A binder for a polar, loop-rich surface has to pay for the water it strips from charged groups, while finding enough nonpolar surface to settle against. The chosen site on N-(5'-phosphoribosyl)anthranilate isomerase from Bacteroidota, an enzyme of tryptophan biosynthesis, posed this problem: its loops carried lysines, arginines, serines and acids around a few strand residues. The binder was an antibody Fv. Every structure and binding outcome described here was computed, and none was measured.

Target sequence: MAISLVKVCGMRIPHNIEELTQLPINYIGFIFYKKSKRFVSTLPLVEMPDTIKKVGVFVNSTIEDVKTEIAHGLQAVQLHGDESAAYCQSIKDTGVEVIKAFGIGSVMDWKQLEPYTTVVDYFLFDTSSAQYGGTGITFDWQILKEYPYDTPYFLSGGLDIDNIPTAQQITDPRLVGLDLNSRFEIEPGLKNINRIKEALKIIKR

Starting Fv: VH: EVQLVESGGGLVQPGGSLRLSCAASGFLFLESDFNWVRQAPGKGLEWVGFIGDEDEGETTEYSTSVKGRFTISRDNSKNTLYLQMNSLRAEDTAVYYCARSHDLMPKTFWGQGTLVTVSS VL: DIQMTQSPSSLSASVGDRVTITCRASSSVLDVHWYQQKPGKAPKLLIYDTNRLKSGVPSRFSGSGSGTDYTLTISSLQPEDFATYYCQQDDGNLWTFGQGTKLEIK

Predicted complex (target, then binder):
Amino acid sequence: MAISLVKVCGMRIPHNIEELTQLPINYIGFIFYKKSKRFVSTLPLVEMPDTIKKVGVFVNSTIEDVKTEIAHGLQAVQLHGDESAAYCQSIKDTGVEVIKAFGIGSVMDWKQLEPYTTVVDYFLFDTSSAQYGGTGITFDWQILKEYPYDTPYFLSGGLDIDNIPTAQQITDPRLVGLDLNSRFEIEPGLKNINRIKEALKIIKR
Amino acid sequence: EVQLVESGGGLVQPGGSLRLSCAASGFLFLESDFNWVRQAPGKGLEWVGFIGDEDEGETTEYSTSVKGRFTISRDNSKNTLYLQMNSLRAEDTAVYYCARSHDLMPKTFWGQGTLVTVSS
Amino acid sequence: DIQMTQSPSSLSASVGDRVTITCRASSSVLDVHWYQQKPGKAPKLLIYDTNRLKSGVPSRFSGSGSGTDYTLTISSLQPEDFATYYCQQDDGNLWTFGQGTKLEIK
């Protein structure tokens, strides 16, 4: 299965979001974690085609705060902290897609994911995390051969023009999408649209 | 496994210079921010300075106690953080720690520290 | 600049005691982190983001607070808990530490 989904995370500026919605992407991420350089306090009001889902990204927020932002117009929620499987179930019960992030490196305790496999729609495997890693993220992707569950996943962390072709050579049908963020920015929260267009030409070939 | 290993500490005379290194592994160095923190003997923790990730332009900030004398830099090809210390004074005597942080990761990771002694 | 003030600066307690250490910020902060440091050792992170225990930290440690007022609690003090404790804030990538609280055996 080819990688078919593109997520662009960390959007802040309405004009920048408007430009992005004109591209063949699937998810736009908004970060509701106050310590993030890409933090948004409110969901930006930008009209989007029905083909694009708004993802709220949270780190250890209360369930009530997440539900409040869902009510403002999210179609998906990304949980990037230590949120439990029971927490994920509570969010899933609202009807949104649930993405649970885990850090990966050269070593991974896959057993920790088992409780989540029935309560999330996707995992997101983040090479930016405090896990083992070599000098390049493509080395860390070798751990994905050991992933023992059926739940589809996104790759995230350090994706750039130079490594996307390598990600596309991963033949795992469970790898369904790529998450683009910091390597595609002019500055934190301001995406370089031309660089994203270059990535899309590689991904959408 | 996240690892931060400081090195380059030692004995130096007042007015001298020393460069500390912090070798990093187990995470994406390019996307990480770093801080230097020091602790003088018998004293509390004192923030020294900050350097941002590559995409932020590797901007730096310094405490007033070291500004103009210390320079933080990073070599992204070697996954190594540096603290260049010039015009050293006795009050710069401390254990120096490097620490890593990242945008969506609430936990910071610290190295073991390296001792700098400024004495005649 | 945000200043962090810990109370008390030192404390004597017995094994089994409940201990509370407070940390006050000069202006509202998002979260406070807590560190334990034993003599000759690097600071060890105990609690991040106010109330999240780092992996491997015993459940007798807890954190709470919001705005300007934050608390570290040890519910039943153990011999290995005698150390110096620091609070820290990291808003805007500018770190500030409290002056420390030395916890000694009574």

Residues are numbered sequentially along each chain, not by an antibody convention. Binder residues are marked VH or VL, and unmarked residues belong to the target. Each mutant was built from and compared with the parent, the best design up to that point.

The first mutant, VH p.Phe27Gly, removed a CDR-H1 ring that only grazed Gln131. The computed verdict on binding was no appreciable change, and the parent was kept. The glycine lay in glancing contact with Ala130, Tyr132, Thr135 and Gly136, suggesting that the ring had contributed little.

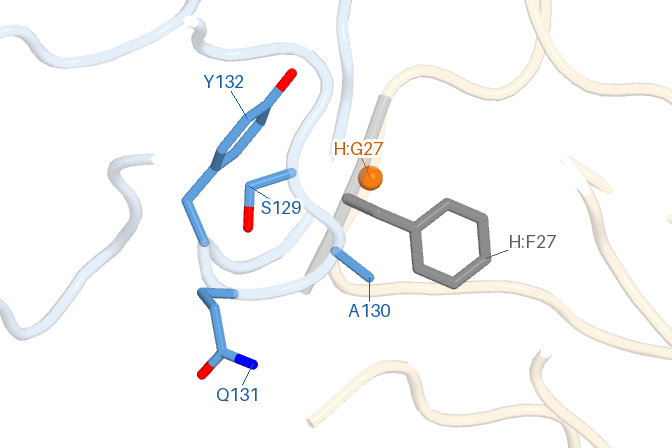
VH p.Phe27Gly beside Ser129, Ala130, Gln131 and Tyr132, with the old side chain gray, the new one orange and target residues blue. Dashes in these pictures mark polar contacts in a single prediction; the discussion ignores those that don't recur across predictions.

VH p.Arg100Ala + p.Leu104Phe + p.Pro106Ser altered CDR-H3. VH Arg100 had hydrogen-bonded to the Ser128 backbone, VH Leu104 had nestled against Ile31, Val59 and His80, and VH Pro106 had rested on Val59. The prediction was for greatly reduced binding. The phenylalanine kept the leucine's partners and added Val57, but the alanine made no lasting contact and the serine only brushed Val59. The lost hydrogen bond, the larger ring or a loop loosened by removing proline could each have been responsible.

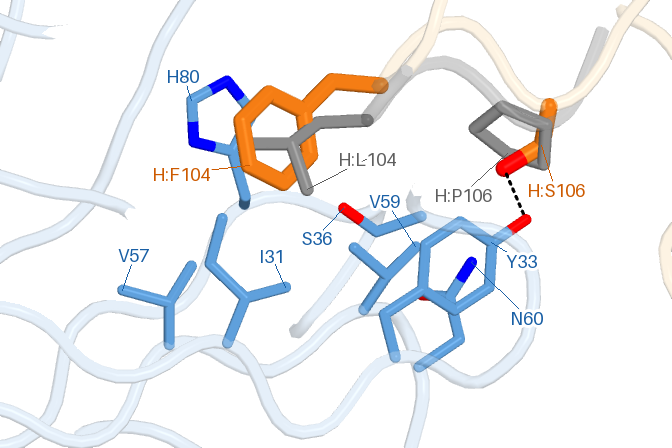
VH p.Leu104Phe and p.Pro106Ser near Ile31, Val57, Val59 and His80.

VL p.Leu30Phe replaced a CDR-L1 leucine lying against Lys34 and Lys35. Predicted binding after the replacement was essentially unchanged, and the parent stayed. The ring touched only Lys34. Lysine offers a flexible hydrocarbon stem, which probably accommodated either nonpolar shape.

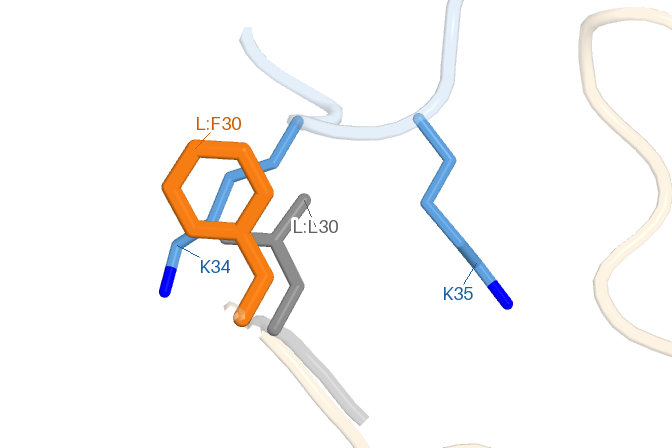
VL p.Leu30Phe beside Lys34 and Lys35.

VH p.Asp103Thr changed a CDR-H3 residue that hydrogen-bonded to Ser36 and the Lys37 backbone and formed a salt bridge with Arg38. In the model, this rendered the Fv a far weaker binder. Threonine still touched Ser36 but made none of the polar bonds, and neighbouring VH Leu104 lost Ile31 and Val59. The carboxylate thus appeared both to anchor the loop and to help seat the leucine.

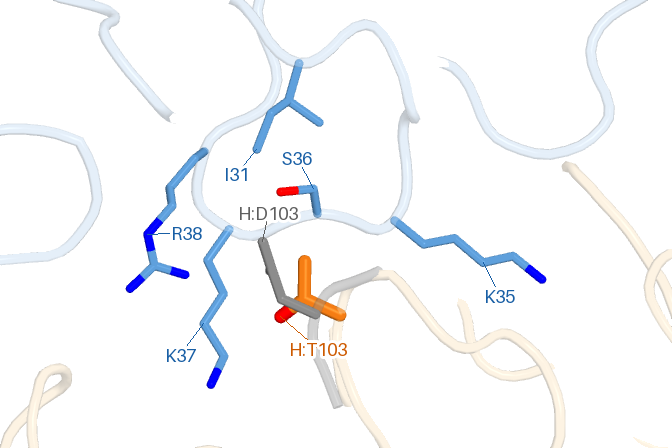
VH p.Asp103Thr with Ile31, Ser36, Lys37 and Arg38.

In VH p.Asp55Leu + p.His102Lys, the original CDR-H2 aspartate had bonded to Ser182 and Arg183, and the CDR-H3 histidine had leaned on Ser128. This mutant outperformed the parent in predicted binding and took its place. The leucine lay along Glu185, Glu187 and Pro188, while the lysine had no stable partner. Removing an acid from beside these glutamates, and covering nonpolar surface instead, may have outweighed the lost polar bonds, including those from VH Glu31 to Ser128 and Gly158. Neither replacement was tested alone.

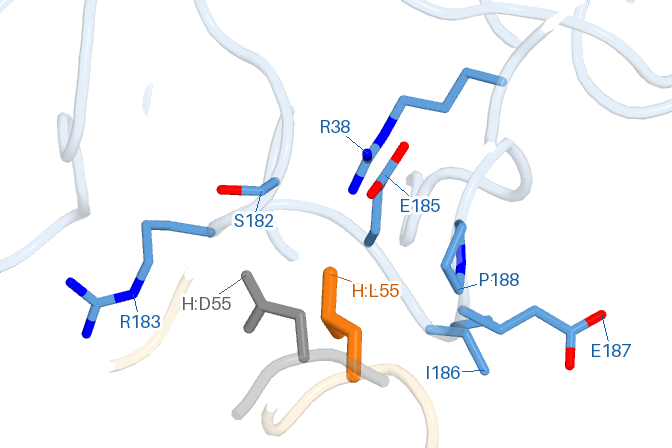
VH p.Asp55Leu near Ser182, Arg183, Glu185, Glu187 and Pro188.

The new parent was altered by VH p.Pro106Arg + VL p.Asp49Ser, at a proline touching Val59 and a CDR-L2 aspartate hydrogen-bonded to Tyr33. Its modelled grip was thereby loosened. The arginine only skimmed Tyr33, and the serine held no contact. A long cation was probably a poor substitute against valine, although the missing hydrogen bond could equally have explained the decline.

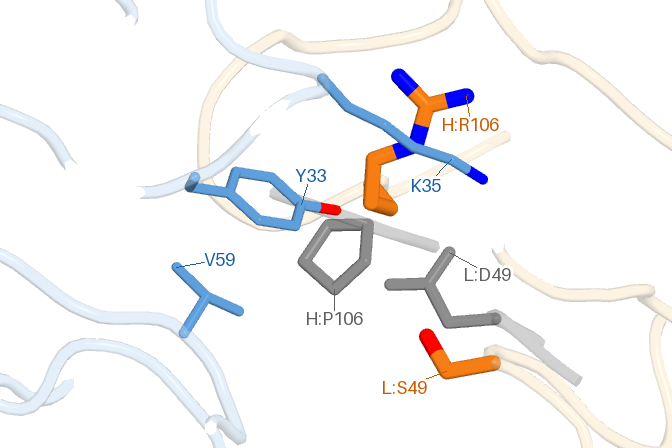
VH p.Pro106Arg and VL p.Asp49Ser with Tyr33, Lys35 and Val59.

VH p.Leu28Met + p.Glu31Ala changed CDR-H1, where the leucine touched Gly157 and the glutamate hydrogen-bonded to Ser182. The computed verdict was impaired binding. Methionine lay against Ser128 and Gly158, alanine reached no partner, and VL Asp49 lost its bond to Tyr33. Losing the glutamate's polar link was a plausible cause, though it could not be separated from the effect of methionine.

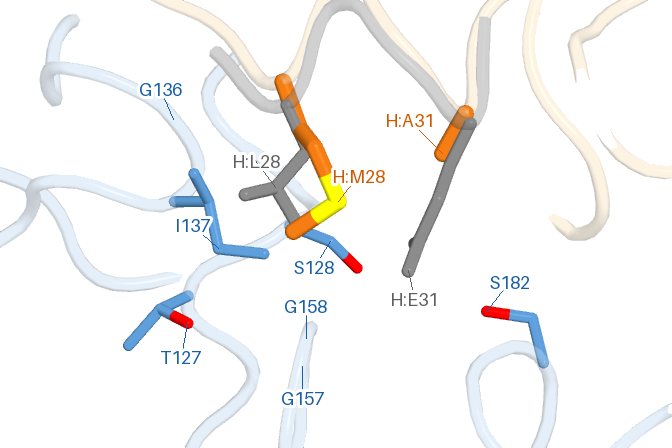
VH p.Leu28Met and p.Glu31Ala near Ser128, Gly157, Gly158 and Ser182.

VH p.Leu55Asn + p.Glu56Asp + p.Asp103Gln involved the leucine beside Glu185, Glu187 and Pro188, a glutamate that paired with Lys37 and touched Pro188, and the aspartate bound to Ser36, Lys37 and Arg38. The prediction was for reduced binding. Asparagine hydrogen-bonded to Glu185 and the Ser182 backbone, and the shorter acid kept Lys37, but neither reached Pro188. Glutamine preserved the hydrogen bonds to Ser36 and Lys37 without the Arg38 salt bridge, and VH Leu104 lost Ile31. New polar bonds apparently did not repay the lost charge pairing and nonpolar contact.

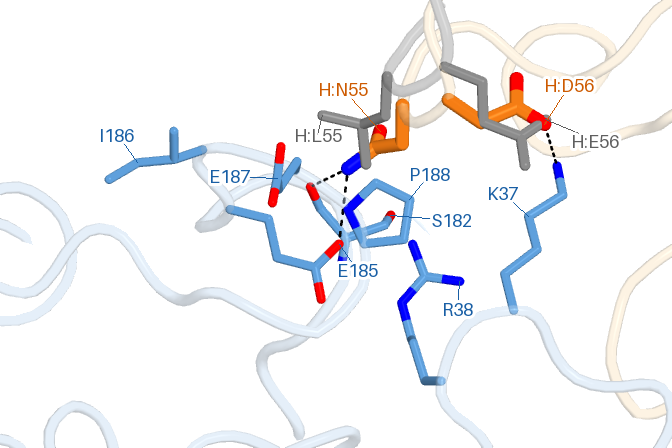
VH p.Leu55Asn and p.Glu56Asp with Lys37, Ser182, Glu185 and Pro188.

VL p.Arg52Asn shortened a CDR-L2 side chain resting on Asn60. Predicted binding after the replacement was improved, and this mutant became the parent. Asparagine touched the same residue, so the contacts did not explain the gain. Shedding a flexible positive side chain that formed no salt bridge with the target may have helped.

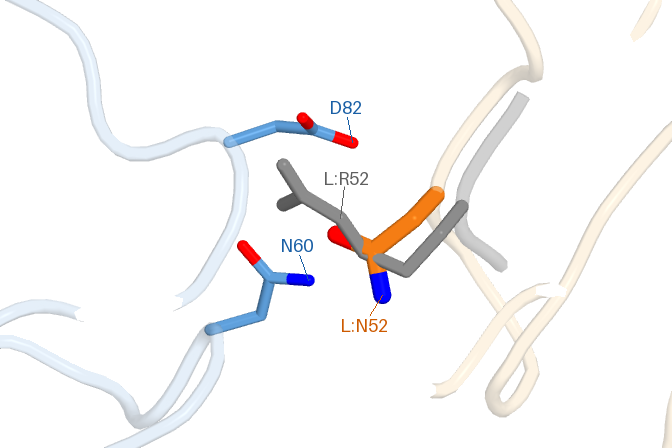
VL p.Arg52Asn near Asn60 and Asp82.

VH p.Phe29Ser + VL p.Tyr48His combined a CDR-H1 position lacking stable target contact with a framework tyrosine hydrogen-bonded to Asn60 and Asp82. The pair rendered the Fv less potent in predicted binding. Histidine kept only Asp82 and serine made no contact, while VH Lys102 gained a salt bridge with Asp126. The shorter ring may have been unable to span both partners, or the phenylalanine may have supported its own loop.

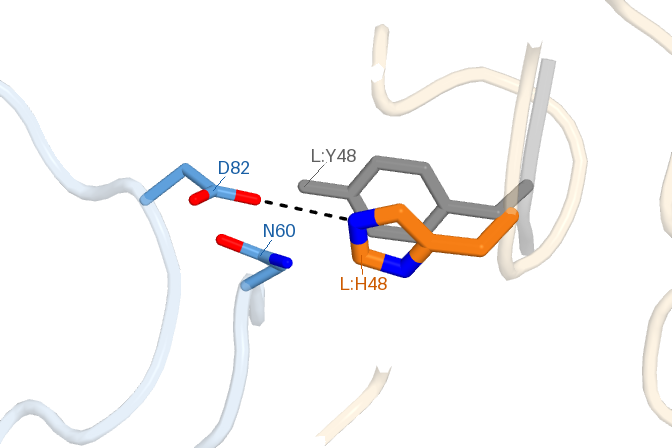
VL p.Tyr48His with Asn60 and Asp82.

VH p.Gly26Tyr + p.Asp53Leu + p.Glu54Tyr replaced a glycine at the fringe of Ser128 and Ser129, together with CDR-H2 acids paired with Lys37 and Arg183, respectively. The mutant fell far short of the parent in predicted binding. VH Tyr26 lay against Ala130 and Gln131, VH Leu53 touched Lys37 without neutralizing it, and VH Tyr54 found no partner. Contacts from CDR-L1 to Lys35 also lapsed. The lost salt bridges offered a likely explanation, though replacing glycine could also have strained the backbone.

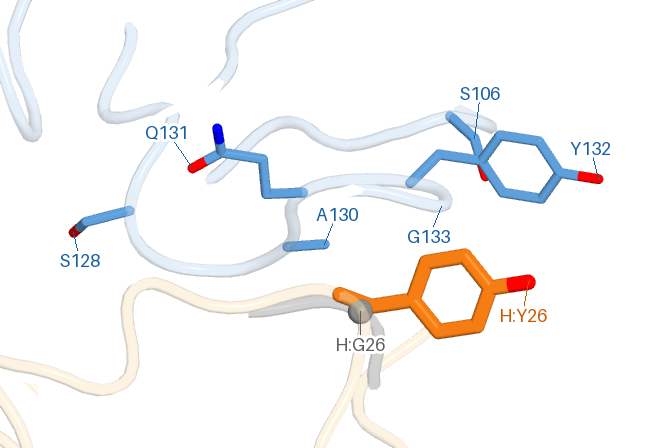
VH p.Gly26Tyr near Ser128, Ala130, Gln131 and Tyr132.

The parent was next altered by VH p.Phe29Met, at the phenylalanine that had no lasting hold on the target. Its modelled grip remained much as it was, and the replacement was not kept. Methionine likewise made no stable contact, and despite small shifts elsewhere it seemed an adequate stand-in for the ring.

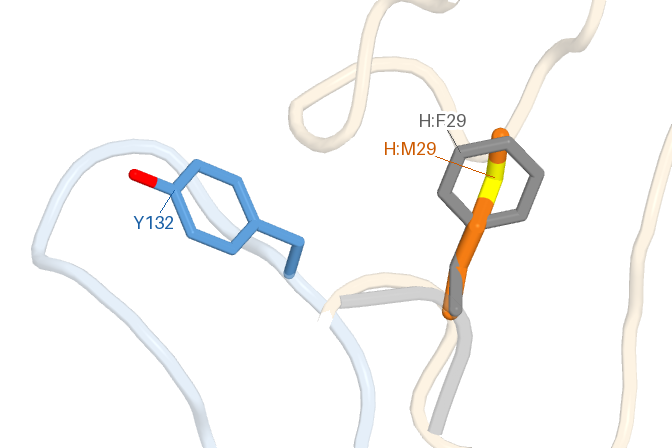
VH p.Phe29Met with Tyr132.

VH p.Asp103Tyr + VL p.Leu30Trp + VL p.Tyr48Lys changed the aspartate bound to Ser36, Lys37 and Arg38, the leucine against Lys34 and Lys35, and the tyrosine linking Asn60 and Asp82. The computed verdict was severely impaired binding. The complex could not be modelled reliably, so no new contacts could be assigned. The result agreed with the earlier losses on replacing VH Asp103 but did not isolate that position.

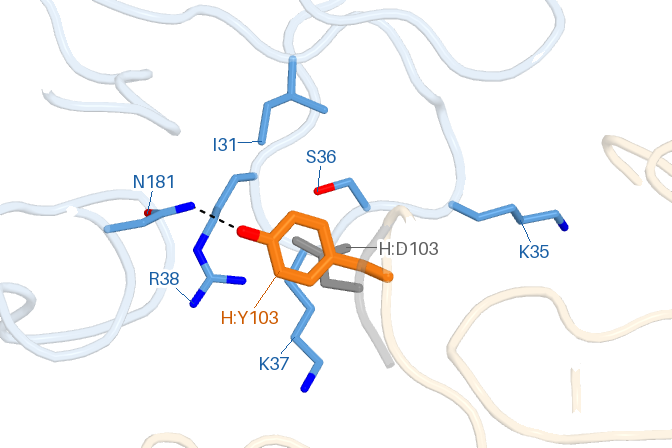
VH p.Asp103Tyr near Ile31, Ser36, Lys37 and Arg38.

In VH p.Leu30Asp + VH p.Thr108Pro + VL p.Leu30Ile, the VH leucine had only grazed Arg183, the CDR-H3 threonine had no stable target contact, and the VL leucine had lain against Lys34 and Lys35. The prediction was for enhanced binding, and the mutant became the parent. The new aspartate formed a salt bridge with Arg183, as did neighbouring VH Glu31. Isoleucine kept both lysines, although VL Asp31 and VL His33 lost contact with Lys35, and proline stayed clear of the target. Better charge pairing was the most visible explanation, but a stiffer loop or the branched isoleucine might have contributed.

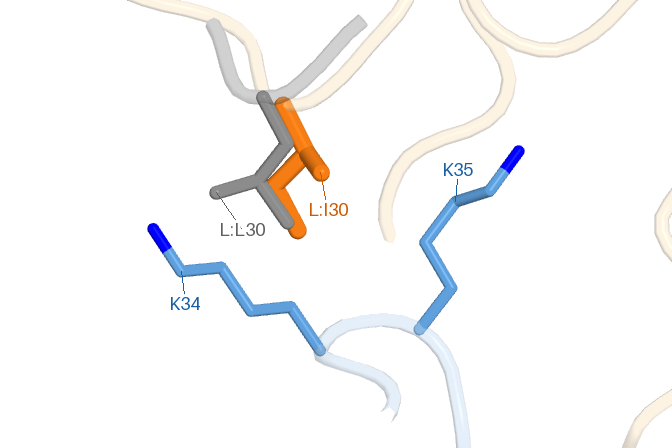
VL p.Leu30Ile beside Lys34 and Lys35.

VH p.Glu56Arg + p.Leu104Val changed the glutamate engaging Lys37 and Pro188 and the leucine now seated against Ile31, Tyr33 and His80. Predicted binding after these replacements was greatly reduced, and the parent was kept. Valine retained the leucine's partners and added Val59, whereas arginine lost Pro188 and brought positive charge close to Lys37. Turning attraction into repulsion was the likelier cause, although valine was not tested alone.

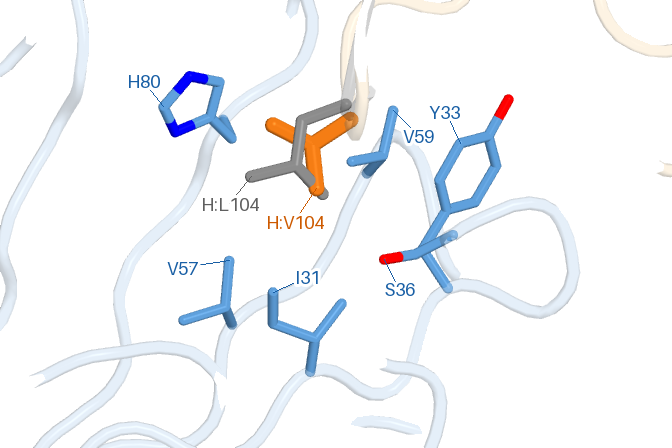
VH p.Leu104Val with Ile31, Tyr33, Val59 and His80.

The best design therefore carried VH p.Leu30Asp + p.Asp55Leu + p.His102Lys + p.Thr108Pro and VL p.Leu30Ile + p.Arg52Asn. Its predicted binding was far better than that of the starting Fv, and its interface was modelled with confidence.

Final Fv: VH: EVQLVESGGGLVQPGGSLRLSCAASGFLFDESDFNWVRQAPGKGLEWVGFIGDELEGETTEYSTSVKGRFTISRDNSKNTLYLQMNSLRAEDTAVYYCARSKDLMPKPFWGQGTLVTVSS VL: DIQMTQSPSSLSASVGDRVTITCRASSSVIDVHWYQQKPGKAPKLLIYDTNNLKSGVPSRFSGSGSGTDYTLTISSLQPEDFATYYCQQDDGNLWTFGQGTKLEIK

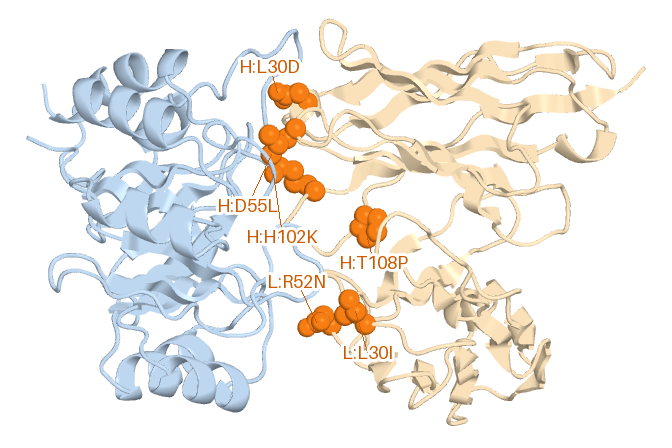
The whole final complex, with the target pale blue, the binder pale orange and side chains that differ from the start shown as orange spheres.

The predictions favored, above all, acids facing the target's basic loops. The clearest case was VH Asp103, whose carboxylate engaged Ser36, Lys37 and Arg38. Around it, VH Asp33, Asp53 and Glu56 paired with Lys37, VH Asp30 and Glu31 with Arg183, and VL Asp49 and Asp90 with Lys35, although these were not tested singly.

Between the charges, the favored design placed compact nonpolar side chains: VH Leu104 against Ile31, Tyr33 and His80, VH Pro106 on Val59, VH Leu55 along Glu185, Glu187 and Pro188, and VL Ile30 on the stems of Lys34 and Lys35. At the Asn60 and Asp82 edge, it kept VL Tyr48, paired VH Lys107 with Asp82, and preferred asparagine to arginine at VL position 52.

The predictions argued against removing the charge at VH position 103, placing a cation beside Lys37, or trading paired acids for hydrophobic bulk. Additional contacts elsewhere did not rescue any mutant that made those changes.